# Pairing a minibinder with a strand edge on a DUF4262 protein

An exposed β-strand offers backbone hydrogen bonds to almost any sequence, so a binder must find its specificity in the surrounding side chains. On this target, a DUF4262 domain-containing protein from an uncultured Jatrophihabitans species, such a strand lies beside helices that mix greasy and charged groups. The problem is to cover the former without leaving the latter stranded. Every structure and binding outcome described here is computed, not measured.

Target sequence: MCDCCDYIAARGGRPDDPQLMAEYEAVWRRATRAMIEDCGCAVVHVEGPSLPWAYTIGLWPARGHPELVVFGLDRRHAHDLLNALAHSVTQHGDTLADGDVLELSDDPGDRVALFTVPNPGQVVLRANAYVGRDPAESVSALQVVYPDDLGVWPWEPGCRLARGQPMPGSFVA

Starting binder, 66 residues: MTREELIEVAKEYDKELFDVKDKEVRVYKLSETVYLVSIVRDKNGSVHDLYISENGDVLEFTYIGN

Predicted starting complex, target first:
Amino acid sequence: MCDCCDYIAARGGRPDDPQLMAEYEAVWRRATRAMIEDCGCAVVHVEGPSLPWAYTIGLWPARGHPELVVFGLDRRHAHDLLNALAHSVTQHGDTLADGDVLELSDDPGDRVALFTVPNPGQVVLRANAYVGRDPAESVSALQVVYPDDLGVWPWEPGCRLARGQPMPGSFVA
Amino acid sequence: MTREELIEVAKEYDKELFDVKDKEVRVYKLSETVYLVSIVRDKNGSVHDLYISENGDVLEFTYIGN
Repeated sequence: MCDCCDYIAARGGRPDDPQLMAEYEAVWRRATRAMIEDCGCAVVHVEGPSLPWAYTIGLWPARGHPELVVFGLDRRHAHDLLNALAHSVTQHGDTLADGDVLELSDDPGDRVALFTVPNPGQVVLRANAYVGRDPAESVSALQVVYPDDLGVWPWEPGCRLARGQPMPGSFVA
Repeated sequence: MTREELIEVAKEYDKELFDVKDKEVRVYKLSETVYLVSIVRDKNGSVHDLYISENGDVLEFTYIGN
């Protein structure tokens, strides 16, 4: 199962050249495996005409830990945030779970809250492709939710960033 | 769309990520309506994938790195 095949299938089409798609898969799988071995995870960033998102590949194959997902951040910020959290899992042996709130500094805007992604197969496409799982049998994932710079969470009235993140538990890719 | 047109779409999307030698770019026709312009950088191992419609519109960009 490949990311390109999932994209095309969602639009009712078929790949033109299965052998070329297999070559493409081998290339990105090798790159992803090297990142996991060298750094503990790879980070996927997805953007298009809609809301951007990013997620990890590597936490689940290493120890069955959910992959981490964040929405609405640019590539650099998402990459840095996800790697910092993934580092705690891979290097310190921490386990992050639904309902956790982490304070990354004394700044009230520098916090995150973790929530189970209910339909991870619609989100972490490359993580499932990497381990050979269908979207219906997806690896688990946790959404990393961040507040605005005043510490107001997206579900609270007056949050300045509410439009930039899906509400926990209601993901559509 | 031609290979050259697809590469130009990618450079317009993000010149820094896609400003590479022509030999380093892989272009795939995924279907009648979707193309993929893909770069994998050997030095840092990052993957830059741009999905482009038959009309030249960017459908999705995927970056894999660390």

The binder's fourth strand pairs with the target's through binder F61, Y63 and G65, opposite target E47, H45 and V43. Its other strands cover target Y24, V27 and W28, and binder D49 and Y51 both reach target R126. Each trial mutates the reference, meaning the best design so far.

## Trial 1: T62V/Y63R/G65S

Bearing T62V/Y63R/G65S, the binder is predicted to bind the target more strongly. All three mutations lie on the pairing strand. Binder V62 rests against target V46, which threonine only grazed, and replacing a hydroxyl with a methyl plausibly suits that nonpolar neighbor. R63 and S65 keep the backbone hydrogen bonds, although R63 puts a positive charge near target R75. Binder I64 also gains target W28. No mutation can take sole credit, and all three enter the reference.

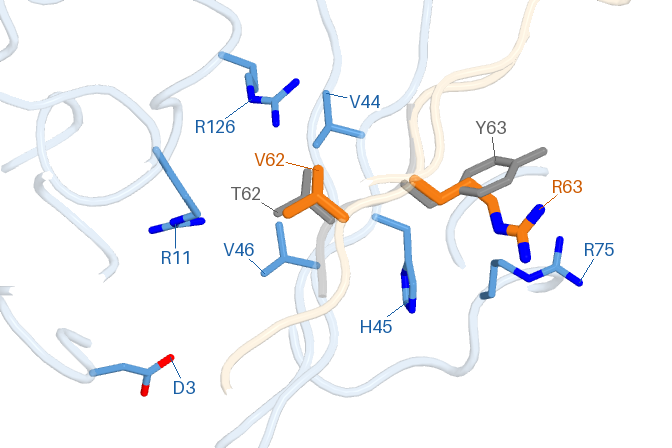
Y63R and T62V near target V44, H45, V46 and R75, with old side chains in gray, new ones in orange and target residues in blue. Throughout, dashed lines are the polar contacts of just the one model drawn; some don't hold up in repeat predictions, and the text doesn't count them.

## Trial 2: D49W/R63D/N66M

Applied to the reference, D49W/R63D/N66M is predicted to disfavor binding. On the binder's third strand, tryptophan lies against target Y24, W28 and R126 but gives up the aspartate's hydrogen bond to Y24 and salt bridge to R126. Binder Y51 loses its bond to R126 too. D63 removes the like-charge pairing with target R75, and terminal M66 keeps the asparagine's contacts. Lost polar partners are a plausible cause, and the reference stays.

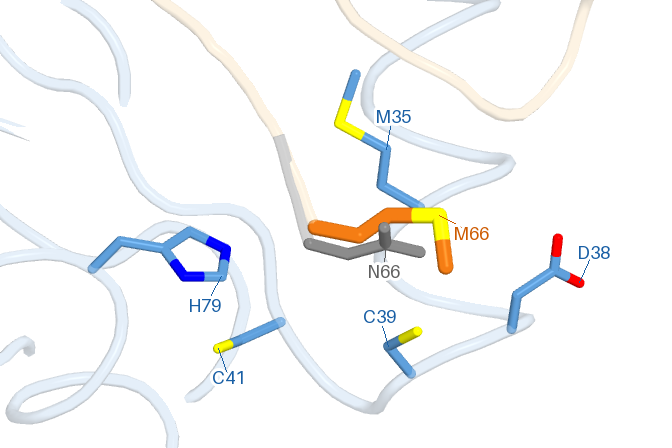
N66M with target M35, D38, C39, C41 and H79.

## Trial 3: F18K

With F18K, the binder likely ranks above the reference in predicted binding. Neither side chain at this loop position holds a contact with the target. Elsewhere, binder D14 and E16 form salt bridges with target R75, and binder R26 forms one with target E23, while some nonpolar contacts lapse. The effect appears indirect, perhaps through the loop's conformation. K18 is carried forward.

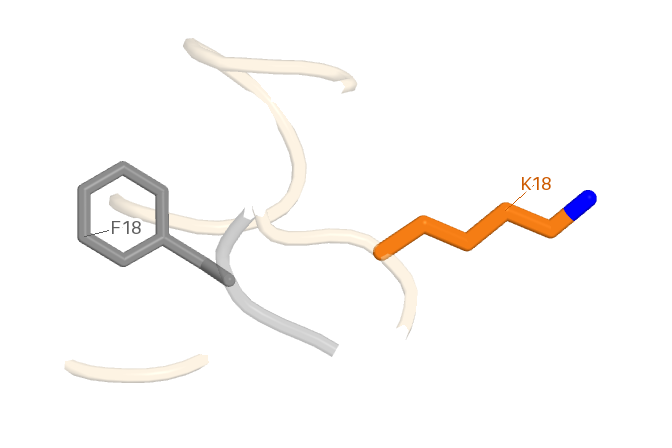
F18K, with the old binder laid onto the new pose and no target residue close enough to draw.

## Trial 4: Y51R/R63Y/S65G

The binder receives Y51R/R63Y/S65G, and the predicted outcome for binding is essentially no change. Binder Y51, on the third strand, touches target I8 and hydrogen-bonds to target R126 and the G13 backbone; arginine keeps none of this. Positions 63 and 65 revert to their starting residues with strand pairing intact. This hints that V62 mattered most in trial 1, without isolating it. The reference stays.

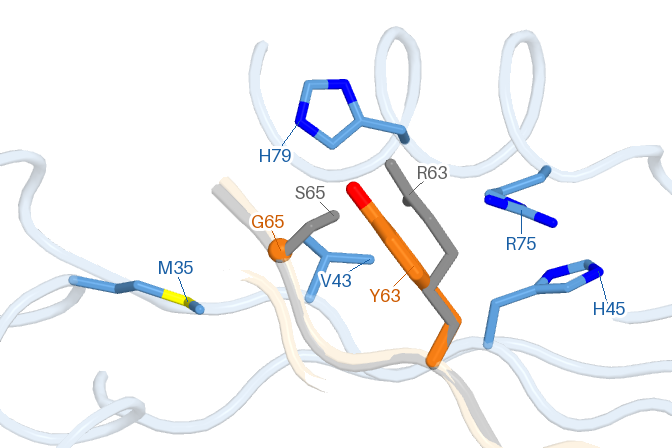
R63Y and S65G with target M35, V43, H45, R75 and H79.

## Trial 5: D49E

The predicted effect of D49E on binding, judged against the reference, is neutral. Glutamate preserves the hydrogen bond to target Y24 and the salt bridge to target R126, although binder V47 and I64 slip off target W28. The site seems to accept a carboxylate on either length of side chain. D49 is retained.

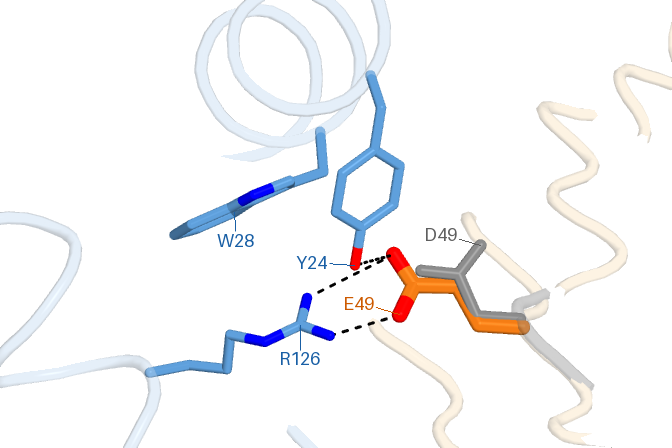
D49E with target Y24, W28 and R126.

## Trial 6: R26S/E60D/V62I

Bearing R26S/E60D/V62I, the binder is expected to bind less strongly. On its first strand, serine loses the arginine's salt bridge to target E23 and contact with V27. On the pairing strand, the shorter D60 trades target I8 and V46 for Y7 and a salt bridge to R11, while the bulkier I62 meets target R126. The new contacts apparently do not compensate, but the cost cannot be assigned to one mutation. None is kept.

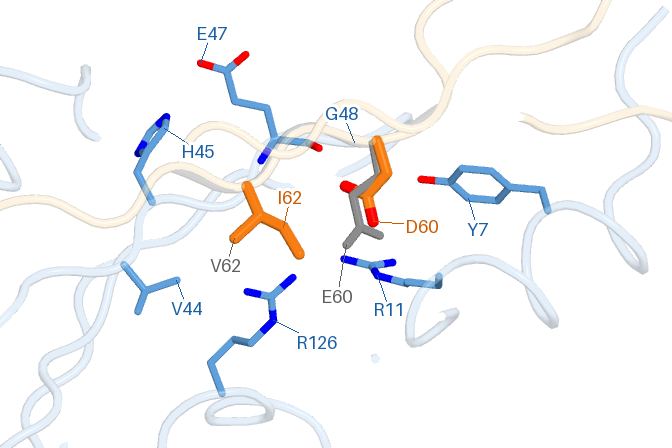
E60D and V62I near target Y7, R11, V44, H45 and R126.

## Trial 7: D14N

Applied to the reference, D14N is binding-neutral in the prediction. This binder loop residue exchanges its salt bridge with target R75 for a hydrogen bond. A neutral acceptor seems sufficient, perhaps because binder E16 still supplies a negative charge nearby. D14 stays.

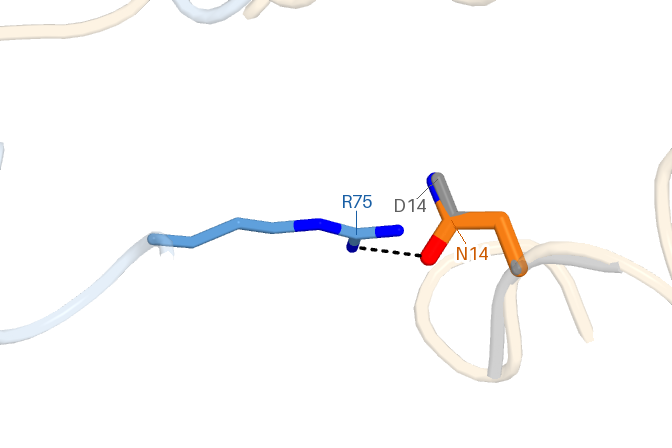
D14N with target R75.

## Trial 8: V40L

With V40L, the binder likely ranks alongside the reference in predicted binding. Leucine on the second strand covers target V27, as valine does. Its extra carbon finds no new partner, and binder Y51 and E60 lose touch with target I8. Either aliphatic residue appears to serve, and V40 stays.

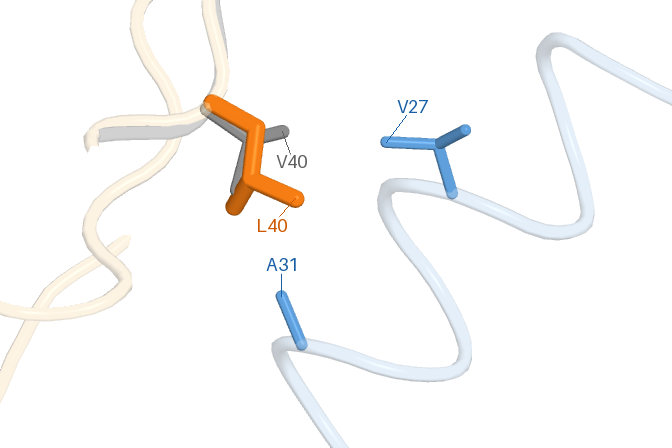
V40L with target V27 and A31.

## Trial 9: D14E/Y51Q/L59I

The binder receives D14E/Y51Q/L59I, and predicted binding shows no real change. Binder E14 keeps the salt bridge to target R75. Q51 only brushes target G12 and G13, giving up the tyrosine's hydrogen bonds, and position 59 on the fourth strand stays at the fringe of the interface. The tyrosine again looks replaceable. The reference is unchanged.

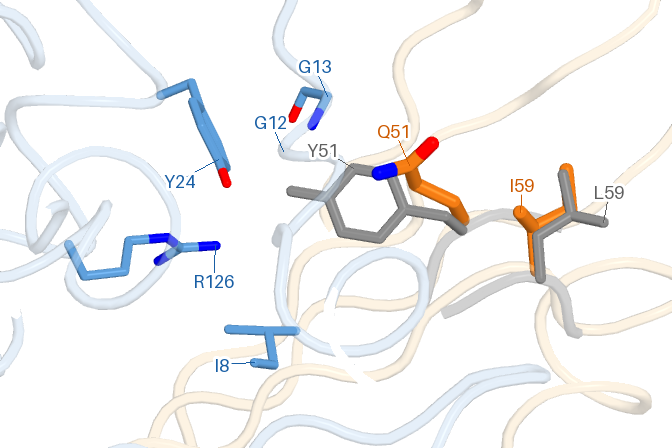
Y51Q and L59I with target I8, G12, G13, Y24 and R126.

## Trial 10: L50F/Y51K/S65G

The computed effect of L50F/Y51K/S65G on binding is neutral. Binder position 50 has no lasting target contact with either residue, K51 drops the tyrosine's contacts, and G65 still pairs with target V43. The binder shifts, releasing target P15 while binder N66 gains hydrogen bonds to target N83 and the C41 backbone. Gains and losses may balance, and nothing is carried forward.

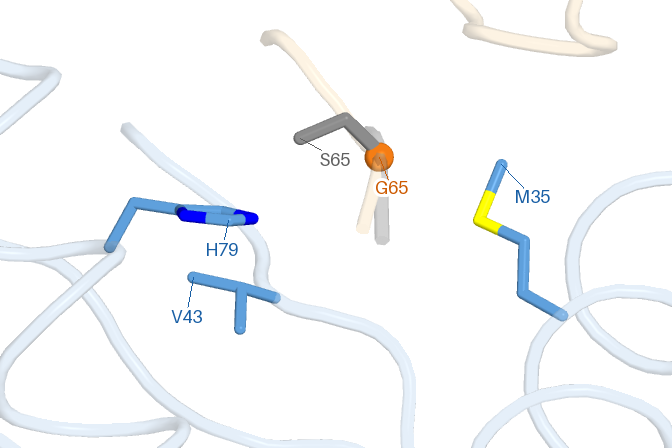
S65G with target M35, V43 and H79.

## Trial 11: E16M/S31Q/D49Y

Bearing E16M/S31Q/D49Y, the binder is predicted to bind far less strongly. The complex cannot be modelled reliably, so new contacts cannot be read. The mutations remove the binder carboxylates that meet target R75 (E16) and target Y24 and R126 (D49), and enlarge S31, a first-strand residue that skims target Y7 and R11. Leaving the arginines short of acidic partners is a reasonable but unproven explanation. The reference stays.

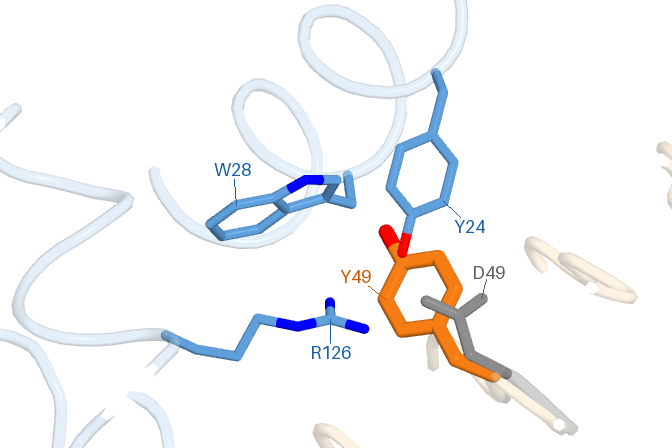
D49Y with target Y24, W28 and R126, the variant laid onto the earlier design's pose.

## Trial 12: S46I/Y51R/S65G

Applied to the reference, S46I/Y51R/S65G is expected to be binding-neutral. Isoleucine at binder position 46, on the third strand, comes no more firmly against target M35 than serine does, so the added hydrophobic surface seems unused. R51 again finds no stable partner, and G65 keeps its backbone bond to target V43. None is adopted.

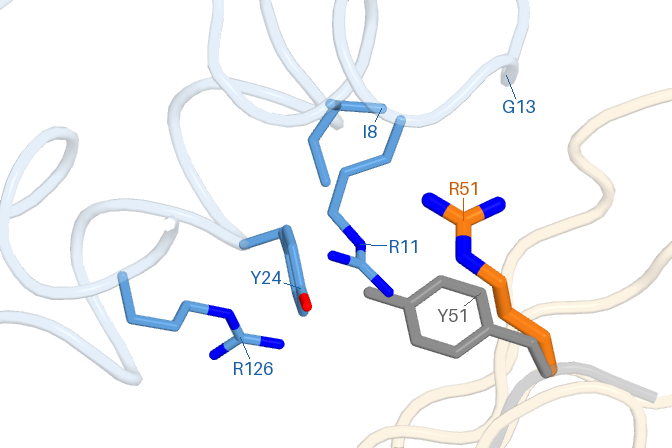
Y51R with target I8, R11, G13, Y24 and R126.

## Trial 13: Y28E/E60R/I64L

With Y28E/E60R/I64L, the binder likely ranks below the reference in predicted binding. Binder Y28, on the first strand, spans target P15, L20 and Y24 and hydrogen-bonds to E23; glutamate retains only L20 and brings a charge to a largely nonpolar patch. R60 keeps target V46 but loses I8. L64 keeps target M35 but exchanges W28 and V44 for A31 and T32. Poorer hydrophobic fit may explain the decline, though the mutations are not separated. The reference stays.

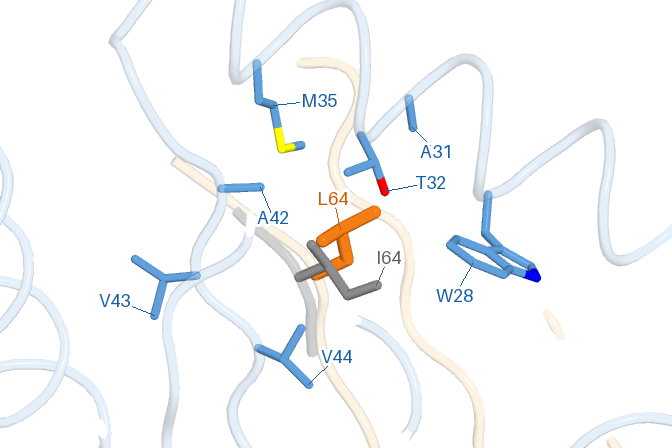
I64L near target W28, A31, T32, M35 and V44.

## Trial 14: Y51K/F61Y/S65M

The binder receives Y51K/F61Y/S65M, and the modelled outcome for binding is no appreciable change. K51 again lacks a partner. Binder Y61 and M65 preserve the backbone bonds to target E47 and V43, although Y61 loses the phenylalanine's contact with target R75. These strand positions probably tolerate substitution because they bind chiefly through the main chain. The reference is retained.

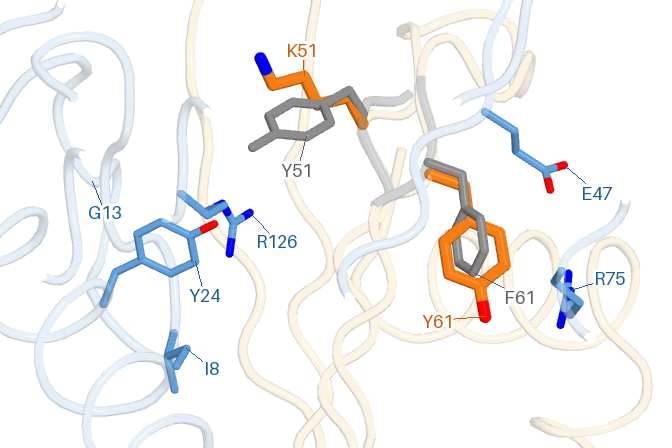
F61Y and Y51K with target I8, G13, Y24, E47, R75 and R126.

## Trial 15: R26H

The predicted effect of R26H on binding, judged against the reference, is neutral. Histidine holds neither target E23 nor V27, and binder Y28 also loses its hydrogen bond to E23. The arginine's salt bridge seems to be worth little, as is common where water competes for both charges. R26 stays.

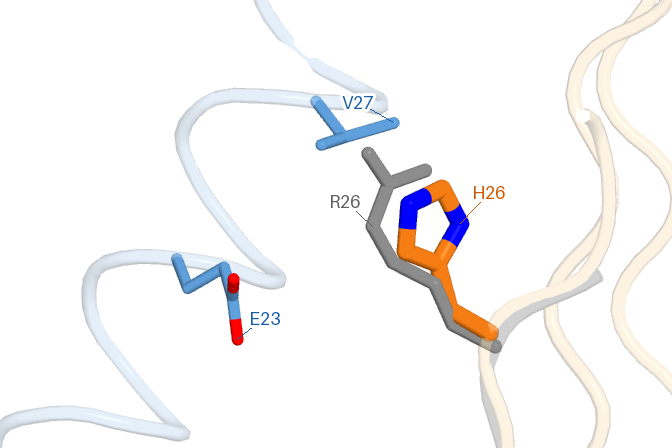
R26H with target E23 and V27.

## Trial 16: R26V

Bearing R26V, the binder is predicted to bind with about the same strength. Valine likewise leaves target E23 and V27 without a partner at this position. Since two unlike replacements are tolerated, the decline in trial 6 more likely comes from E60D or V62I than from losing the arginine. The reference stays.

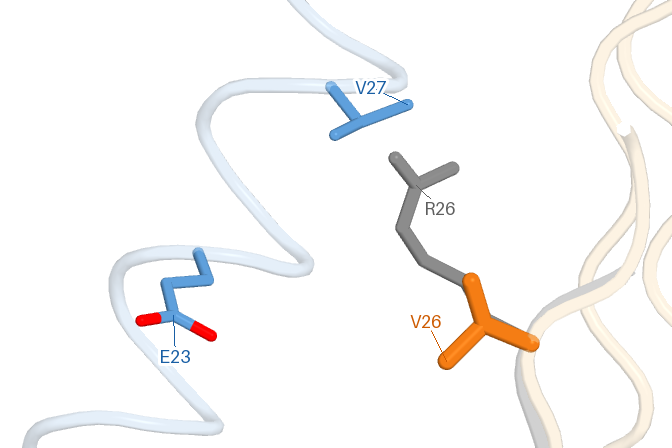
R26V with target E23 and V27.

## Trial 17: S31A/D49S/L59A

Applied to the reference, S31A/D49S/L59A is predicted to disfavor binding strongly. The binder adopts a different pose, with S49 against target M35 and A59 against target M1, while A31 remains peripheral. The links from position 49 to target Y24 and R126 are gone. Because S31 and L59 made only glancing contacts, the missing carboxylate is the leading suspect, although trial 11 also changed S31. Nothing is kept.

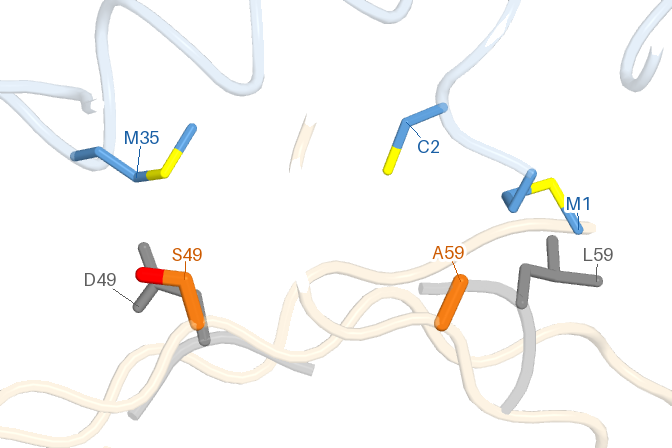
D49S and L59A with target M1, C2 and M35, the old binder laid onto the new pose.

## Trial 18: V34L

With V34L, the binder likely ranks level with the reference in predicted binding. Valine on the second strand touches target Y7, whereas leucine makes no persistent contact. This small hydrophobic contact appears dispensable. V34 stays.

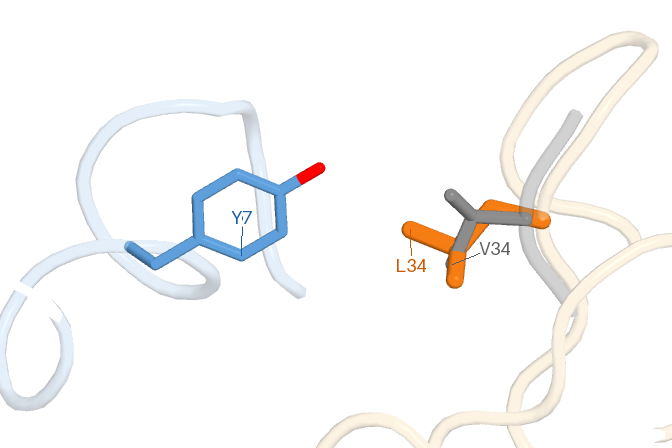
V34L with target Y7.

## Trial 19: Y51M

The binder receives Y51M, and predicted binding is essentially unchanged. Methionine settles against target Y7 in place of I8 and G13 and loses the tyrosine's hydrogen bonds, including the one to target R126. This single mutation supports what the combinations suggested: Y51 is well connected but seems not to be required. The reference stays.

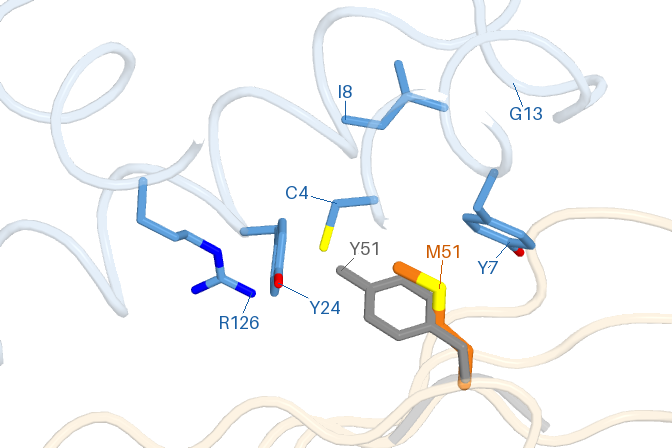
Y51M with target C4, Y7, I8, G13, Y24 and R126.

## The final design

The best design is the reference from trial 3, carrying F18K/T62V/Y63R/G65S. Its interface is modelled with confidence, and it is predicted to bind far better than the starting binder.

Final sequence: MTREELIEVAKEYDKELKDVKDKEVRVYKLSETVYLVSIVRDKNGSVHDLYISENGDVLEFVRISN

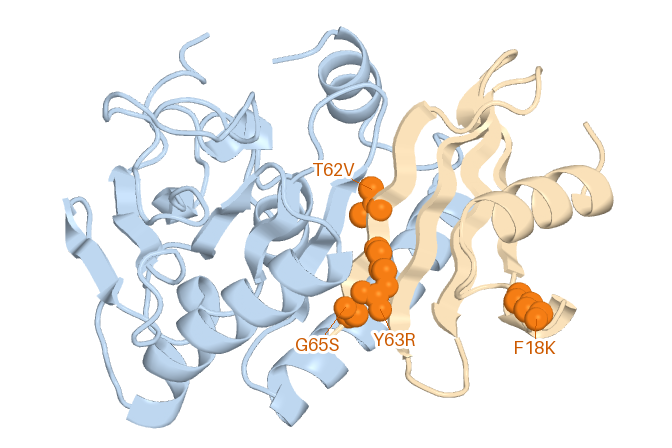
The final complex, with the target in pale blue, the binder in pale orange and side chains that differ from the start as orange spheres.

## What this target wants

The predictions favor a binder whose positions 61, 63 and 65 pair with the backbone of target E47, H45 and V43, with some freedom in their side chains. They also favor a carboxylate at binder position 49, aspartate or glutamate, facing target Y24 and R126. Every variant without one fares worse, although each carries other mutations.

Around this core, the favored design has valine at 62 beside the target strand, isoleucine at 64 against target W28, M35 and V44, and tyrosine at 28 over target P15, L20 and Y24. It keeps glutamate at 60 and offers acidic or hydrogen-bonding loop residues at 14 and 16 to target R75. These preferences rest mostly on combined mutations. Lysine is favored over phenylalanine at 18 in a single mutation, despite making no direct contact.

Binder positions 26, 34, 40 and 51 tolerate the single replacements tried, so a visible contact is not necessarily an important one. The predictions argue mainly against removing the acid at 49, even for an aromatic ring that touches more of the target, and against disturbing positions 28, 60, 62 and 64 in combination.